Biochemist: The target is a plasmid stabilization system protein from Terriglobia: MKIEFLPRAEGDIIRQFRYYLVEQEAPMTAMRFREAVIESVKHLQPHPPIGSLFPGSIPGLRSWPVKGFEMIRIYYFEAPGCLRVVRVLHGKREVRRILKWEE
The starting nanobody, numbered sequentially, is: QVQLQESGGGLVQAGGSLRLSCAASGSDQRPFAMGWYRQAPGKQREFVAISHEDDPKLAGSVKGRFTISRDNAKNTVYLQMNSLEPEDTAVYYCNVVFILAEYWGQGTQVTVSA

Folding the sequences together gives this model.
Amino acid sequence: MKIEFLPRAEGDIIRQFRYYLVEQEAPMTAMRFREAVIESVKHLQPHPPIGSLFPGSIPGLRSWPVKGFEMIRIYYFEAPGCLRVVRVLHGKREVRRILKWEE
Amino acid sequence: QVQLQESGGGLVQAGGSLRLSCAASGSDQRPFAMGWYRQAPGKQREFVAISHEDDPKLAGSVKGRFTISRDNAKNTVYLQMNSLEPEDTAVYYCNVVFILAEYWGQGTQVTVSA
């Protein structure tokens, strides 16, 4: 099964990485965060349905916490032969707004 | 297949300078971060510097003495090391980071004699 990060998900990772690197002046945390995202997605790869269904306008969308950064969640869905990461977002109050219209 | 070419290490007297370089080839994508770590004998590998979108960060122990810069057209990162002290003696490793992968150089010895 392939892993695919959509452009918005890549941007989410970069923005959170920059937050740790620049705003928190924590380069080791920034590197650990990227690593944790990759490890978490690889954990989902053999068993995509283990993530919680996220109710909204995208059918089959699931979420899974980033290991070690559990306030940050990976939003993804399963496509034939592929796990597609749609977003990687912190907090829950903005997620419904952001995901409802990203088309 | 990404390949890293490291250079610039060697032996220098305290107070001297060296410039390390690391060029990444074999990818059409630009690395989103490039940096340097070092490991002295008997110690754990420690962070030295990282460059992300031309935004440098350095470890506190080298701030003011080292600078990091990046040539994005060549996917090359540089570490300019000034005012070197014997405590800077270590193997310096280039680290190149893409979203899905990271790569490490073979290491470059830097030795600073008193």
């Amino acid at each position: 099964m392939k892993i695919e990060f959509l452009p918005r998900a890549e941007g989410d990772i970069i923005r959170q990485f920059r937050y740790y690197l620049v705003e928190q002046e924590a380069p080791m945390t920034a590197m650990r965060f990227r690593e944790a995202v990759i490890e978490s997605v690889k954990h989902l790869q053999p068993h995509p349905p283990i993530g919680s269904l996220f109710p909204g306008s995208i059918p089959g969308l699931r979420s899974w916490p980033v290991k070690g950064f559990e306030m940050i969640r990976i939003y993804y869905f399963e496509a034939p032969g592929c796990l597609r990461v749609v977003r990687v977002l912190h907090g829950k109050r903005e997620v419904r707004r952001i995901l409802k219209w990203e088309e | 297949q990404v390949q890293l070419q490291e250079s610039g290490g060697g032996l220098v007297q305290a107070g001297g300078s060296l410039r390390l370089s690391c060029a990444a080839s074999g990818s059409d994508q630009r690395p989103f971060a490039m940096g340097w770590y070092r490991q002295a004998p008997g110690k754990q590998r420690e962070f030295v510097a990282i460059s992300h979108e031309d935004d440098p960060k350095l470890a506190g122990s080298v701030k003011g003495r080292f600078t990091i810069s990046r040539d994005n057209a060549k996917n090359t990162v540089y570490l300019q090391m000034n005012s070197l002290e014997p405590e800077d003696t270590a193997v310096y490793y280039c680290n190149v980071v893409f979203i899905l992968a990271e790569y490490w150089g073979q290491g470059t010895q830097v030795t600073v004699s008193a």

Structural biologist: Every structure and outcome here comes from computational prediction, not measurement.

Biochemist: In the first round, where does the V97A, I99R variant land relative to the parent sequence?

Structural biologist: Below it, by prediction. In the parent's CDR3, Val97 rests against target Met31 and Arg34, while Ile99 touches Ile13 and makes a backbone hydrogen bond to Arg34. The variant has no reliable pose, and either edit could be responsible.

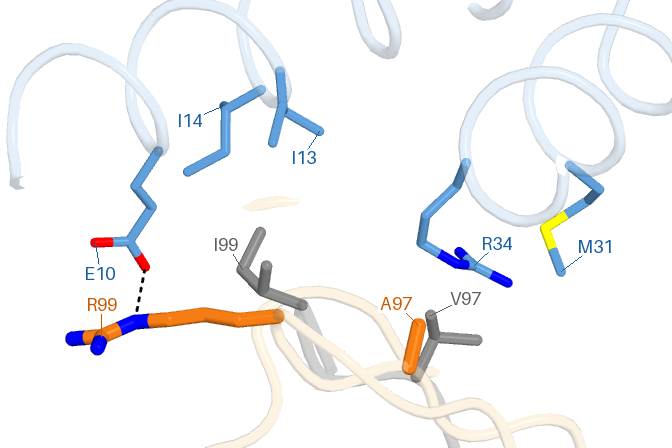
Binder edits V97A and I99R near target Ile13, Met31 and Arg34, with old side chains gray, new ones orange and target residues blue. The close-ups each come from a single predicted structure, whose polar contacts are dashed; the description keeps to bonds found in a majority of the models.

Biochemist: Does V97A alone make this binder stickier?

Structural biologist: No, it is predicted to be about equally sticky, although alanine only grazes target Arg34 and binder Tyr37 loses target Met28. That implicates I99R in the previous round, perhaps because it brings charge to a hydrophobic spot.

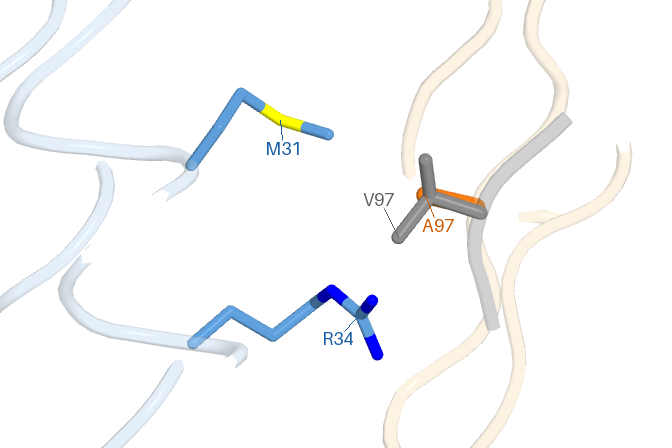
V97A beside target Met31 and Arg34.

Biochemist: Does F98I weaken the interaction?

Structural biologist: Yes, the model says it does, and the pose becomes uncertain. Binder Phe98 hydrogen-bonds to target Arg34 through its backbone, so the contacts don't explain why its side chain matters. The ring may support the loop's shape.

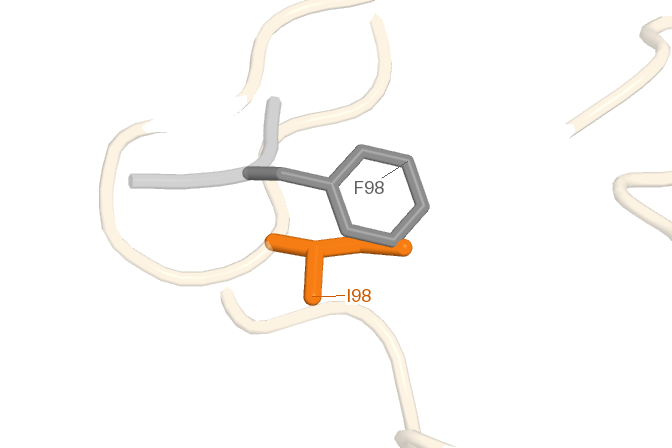
F98I, with no target residue close enough to draw.

Biochemist: Does F98L with L100P hurt or help binding?

Structural biologist: The pair is predicted to hurt, leaving no dependable pose. Binder Leu100 normally lies against Phe5, on a target strand. Proline could distort CDR3, but the ring at 98 is also gone, so I can't separate the effects.

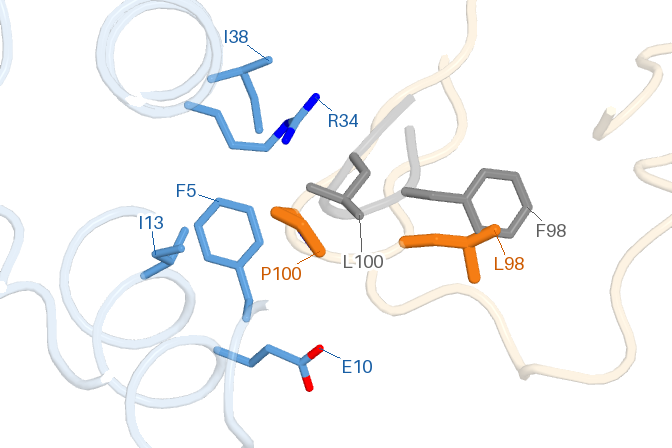
F98L and L100P near target Phe5, Arg34 and Ile38.

Biochemist: Were the binder to carry F98Y, how would it fare?

Structural biologist: Likely on par with the parent sequence. The backbone hydrogen bond to target Arg34 fades to a light touch without apparent cost, which fits the idea that the aromatic ring is what counts here.

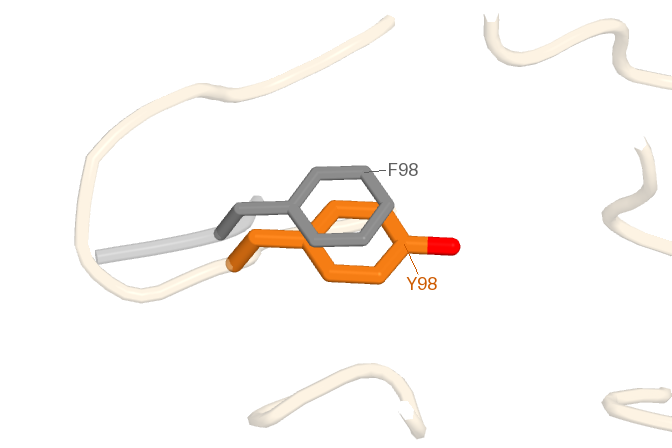
F98Y, with no target residue within drawing range.

Biochemist: Where does N95I land?

Structural biologist: Level with the parent in the prediction. Binder Asn95 hardly reaches target Met31, whereas isoleucine settles against it, and binder Ile99 picks up target Glu10. The added contact brings no clear benefit, so the starting sequence remains the parent.

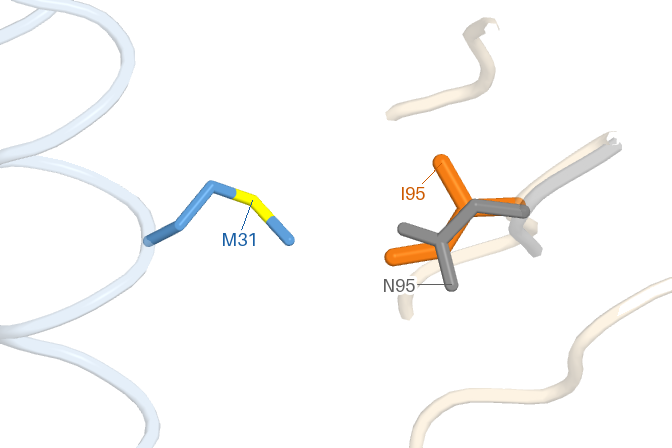
N95I beside target Met31.

Biochemist: Do H52F and I99L together make the binder stickier?

Structural biologist: Yes, stickier by prediction, and both enter the parent sequence. In CDR2, His52 contacts target Phe17 and Arg18; phenylalanine extends that to Ile14 and Leu21. Binder Leu99 keeps target Ile13 and the backbone bond to Arg34 while adding Phe5 and Glu10. Both plausibly cover more nonpolar surface, but neither can be credited alone.

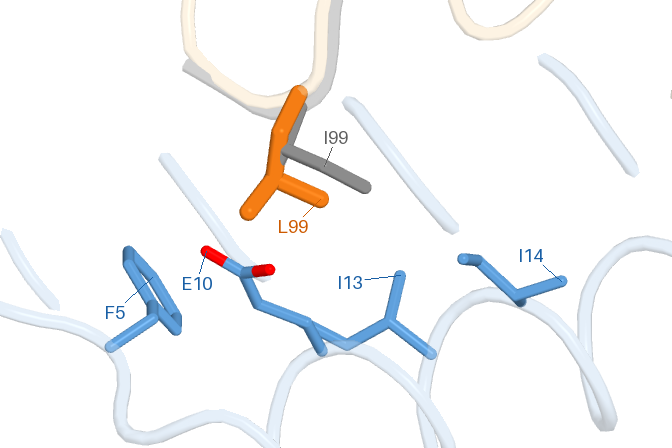
I99L among target Phe5, Glu10, Ile13 and Ile14.

Biochemist: Does F52L weaken the interaction?

Structural biologist: No, the modelled interaction is essentially unaffected. Leucine gives up target Ile14 but retains Phe17, Arg18 and Leu21, and binder Ile50 gains Phe17. A sizeable hydrophobic side chain seems sufficient, though the parent keeps Phe52.

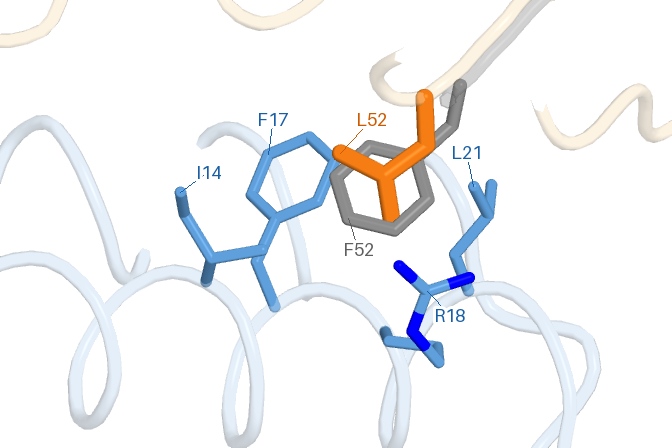
F52L facing target Ile14, Phe17, Arg18 and Leu21.

Biochemist: Does A101L with E102T hurt or help?

Structural biologist: It hurts predicted binding. Binder position 101 only brushes target Arg34 with either side chain, while threonine removes the salt bridge from binder Glu102 to that arginine. The lost charge pair is a plausible cause, though the edits aren't tested separately.

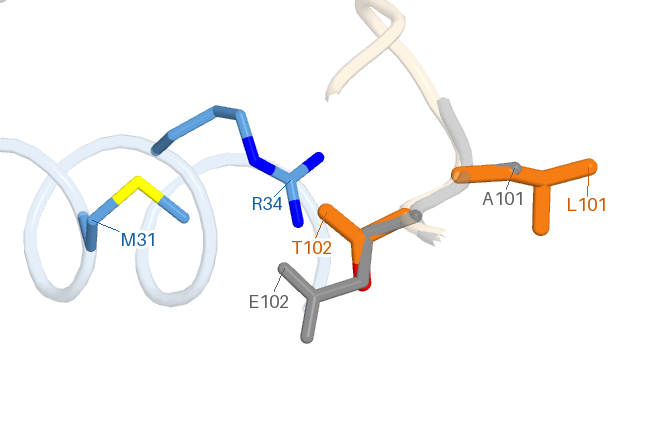
A101L and E102T near target Met31 and Arg34.

Biochemist: How would the binder fare with F32R and I50Y?

Structural biologist: Likely far worse, with no trustworthy pose. Phe32 in CDR1 sits against target Ile14, Phe17 and Arg34, and binder Ile50 against target Leu21. Arginine would put charge on a greasy patch beside another arginine, and tyrosine may crowd the interface. Either could do the damage.

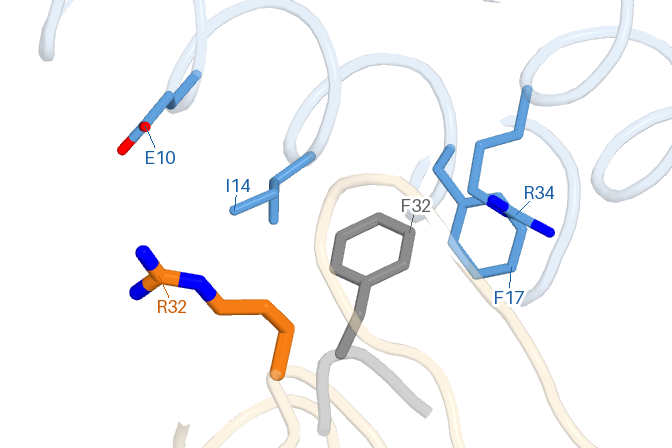
F32R near target Ile14, Phe17 and Arg34.

Biochemist: Where does L100M land?

Structural biologist: About even with the parent, as computed. Methionine meets target Phe5 just as leucine does, so a similarly sized hydrophobic residue appears acceptable. Leu100 stays.

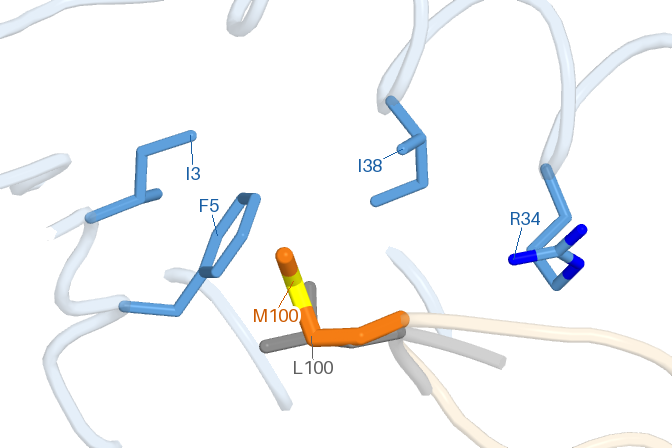
L100M near target Ile3, Phe5 and Ile38.

Biochemist: Does L99Y make the binder stickier?

Structural biologist: No, it is predicted to be much less sticky, and no convincing pose emerges. Binder Leu99 nestles among target Phe5, Glu10 and Ile13. Given the arginine result too, I infer that this site suits a compact aliphatic residue better than a long or bulky one with a polar tip.

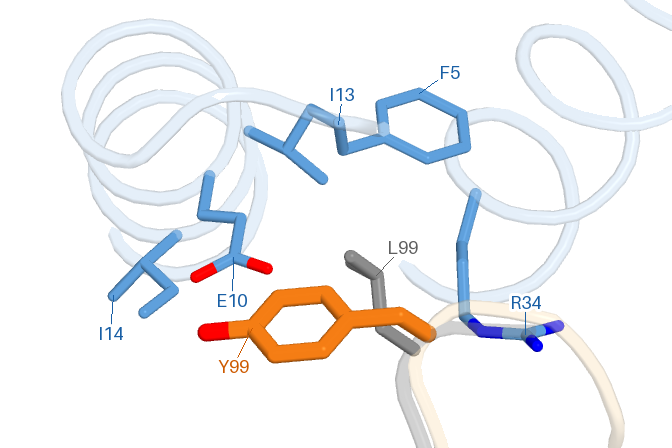
L99Y among target Phe5, Glu10, Ile13 and Arg34.

Biochemist: Does V97G weaken the interaction?

Structural biologist: Yes, the computed interaction weakens. Glycine loses target Met31 and scarcely meets Arg34, and binder Phe32 loses target Ile14. Alanine makes similarly little contact yet is tolerated in the earlier parent, so glycine's flexibility may be the problem.

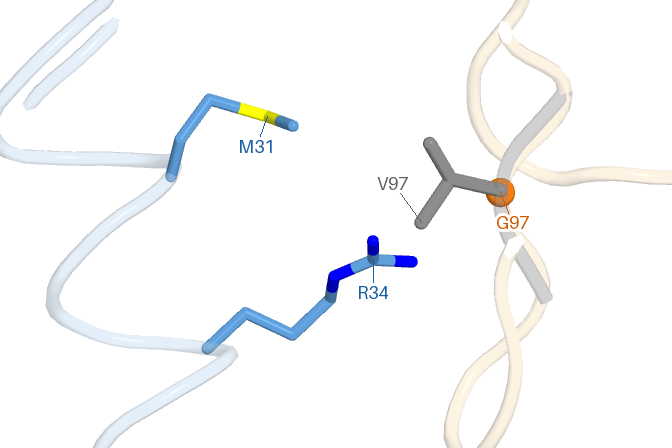
V97G beside target Met31 and Arg34.

Biochemist: Does K57G hurt or help?

Structural biologist: It helps, according to the model, and joins the parent sequence. Lys57 in CDR2 leans on target Leu21 and forms a salt bridge with Glu25; glycine merely skims Leu21 and Pro27. Elsewhere, binder Phe47 gains target Met28, Asp55 gains Val22, and Ile50 trades Leu21 for Met31, while binder Phe32 loses Ile14 and Val97 loses Met31. Glycine may let the loop resettle enough to outweigh the salt bridge.

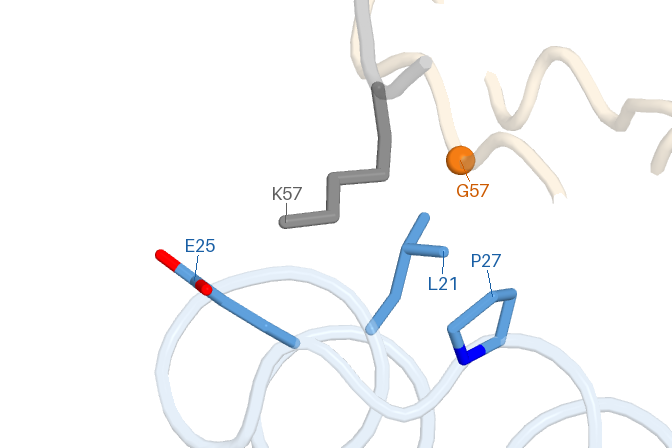
K57G near target Leu21, Glu25 and Pro27.

Biochemist: How would it fare with P56H and G57A?

Structural biologist: Likely worse than the parent. Binder Pro56 grazes target Leu21, but histidine finds no lasting contact. Alanine does press on Leu21, binder Ile50 returns there from Met31, and binder Phe32 regains Ile14, while binder Glu53 loses a salt bridge to target Arg18. Replacing a proline and a glycine may disturb the loop's geometry, but neither edit can be singled out.

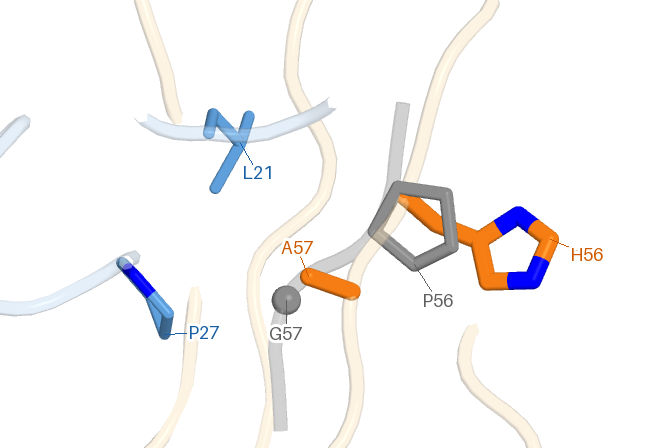
P56H and G57A near target Leu21 and Pro27.

Biochemist: Where does I50V land?

Structural biologist: Above the parent in the prediction, so it is kept. The pose shifts, and the smaller valine contacts target Leu21 instead of Met31. Binder Phe32 recovers target Ile14, framework Tyr37 reaches Pro27, and Phe47 moves from Met28 to Leu21. Binder Phe52 loses Leu21, and Glu53 loses its salt bridge to Arg18. Trimming the side chain may allow a better overall fit.

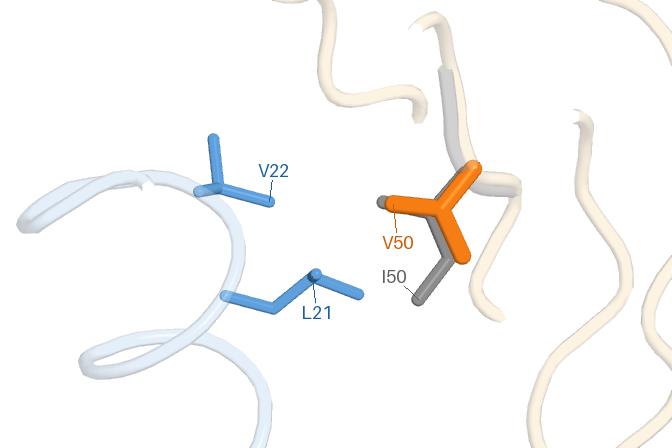
I50V near target Leu21 and Val22, with the old binder laid onto the new pose.

Biochemist: Which design comes out best overall?

Structural biologist: The one carrying I50V, H52F, K57G and I99L. It is predicted to bind far better than the start, with moderate confidence in its interface. Its sequence is: QVQLQESGGGLVQAGGSLRLSCAASGSDQRPFAMGWYRQAPGKQREFVAVSFEDDPGLAGSVKGRFTISRDNAKNTVYLQMNSLEPEDTAVYYCNVVFLLAEYWGQGTQVTVSA

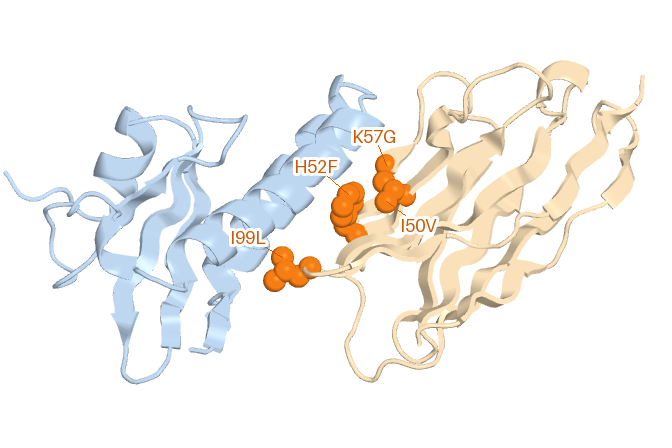
The final complex, with the target pale blue, the binder pale orange and side chains that differ from the start as orange spheres.

Biochemist: What does this target want from a binder?

Structural biologist: The predictions favor hydrophobic coverage of its helical face. Binder Phe32 and Phe52 cover target Ile14 and Phe17, with leucine also acceptable at 52. Binder Phe47 and a small Val50 meet target Leu21. In CDR3, Leu99 fits target Phe5 and Ile13 and bonds through its backbone to Arg34, Val97 meets Phe17, and Leu100 meets Ile38. Around this core, binder Asp55 forms a salt bridge with target Arg18, and the backbones of binder Pro56 and Gly60 bond to target Arg18 and Glu25, respectively.

The predictions also favor an aromatic residue at binder position 98 and glycine at 57. Glu102 seems worth keeping, although it ends up against target Met31 without its salt bridge. They disfavor tyrosine and probably arginine at 99, isoleucine at 98 and glycine at 97. Arginine at 32, tyrosine at 50, histidine at 56 and proline at 100 are suspect too, but appear only in paired edits.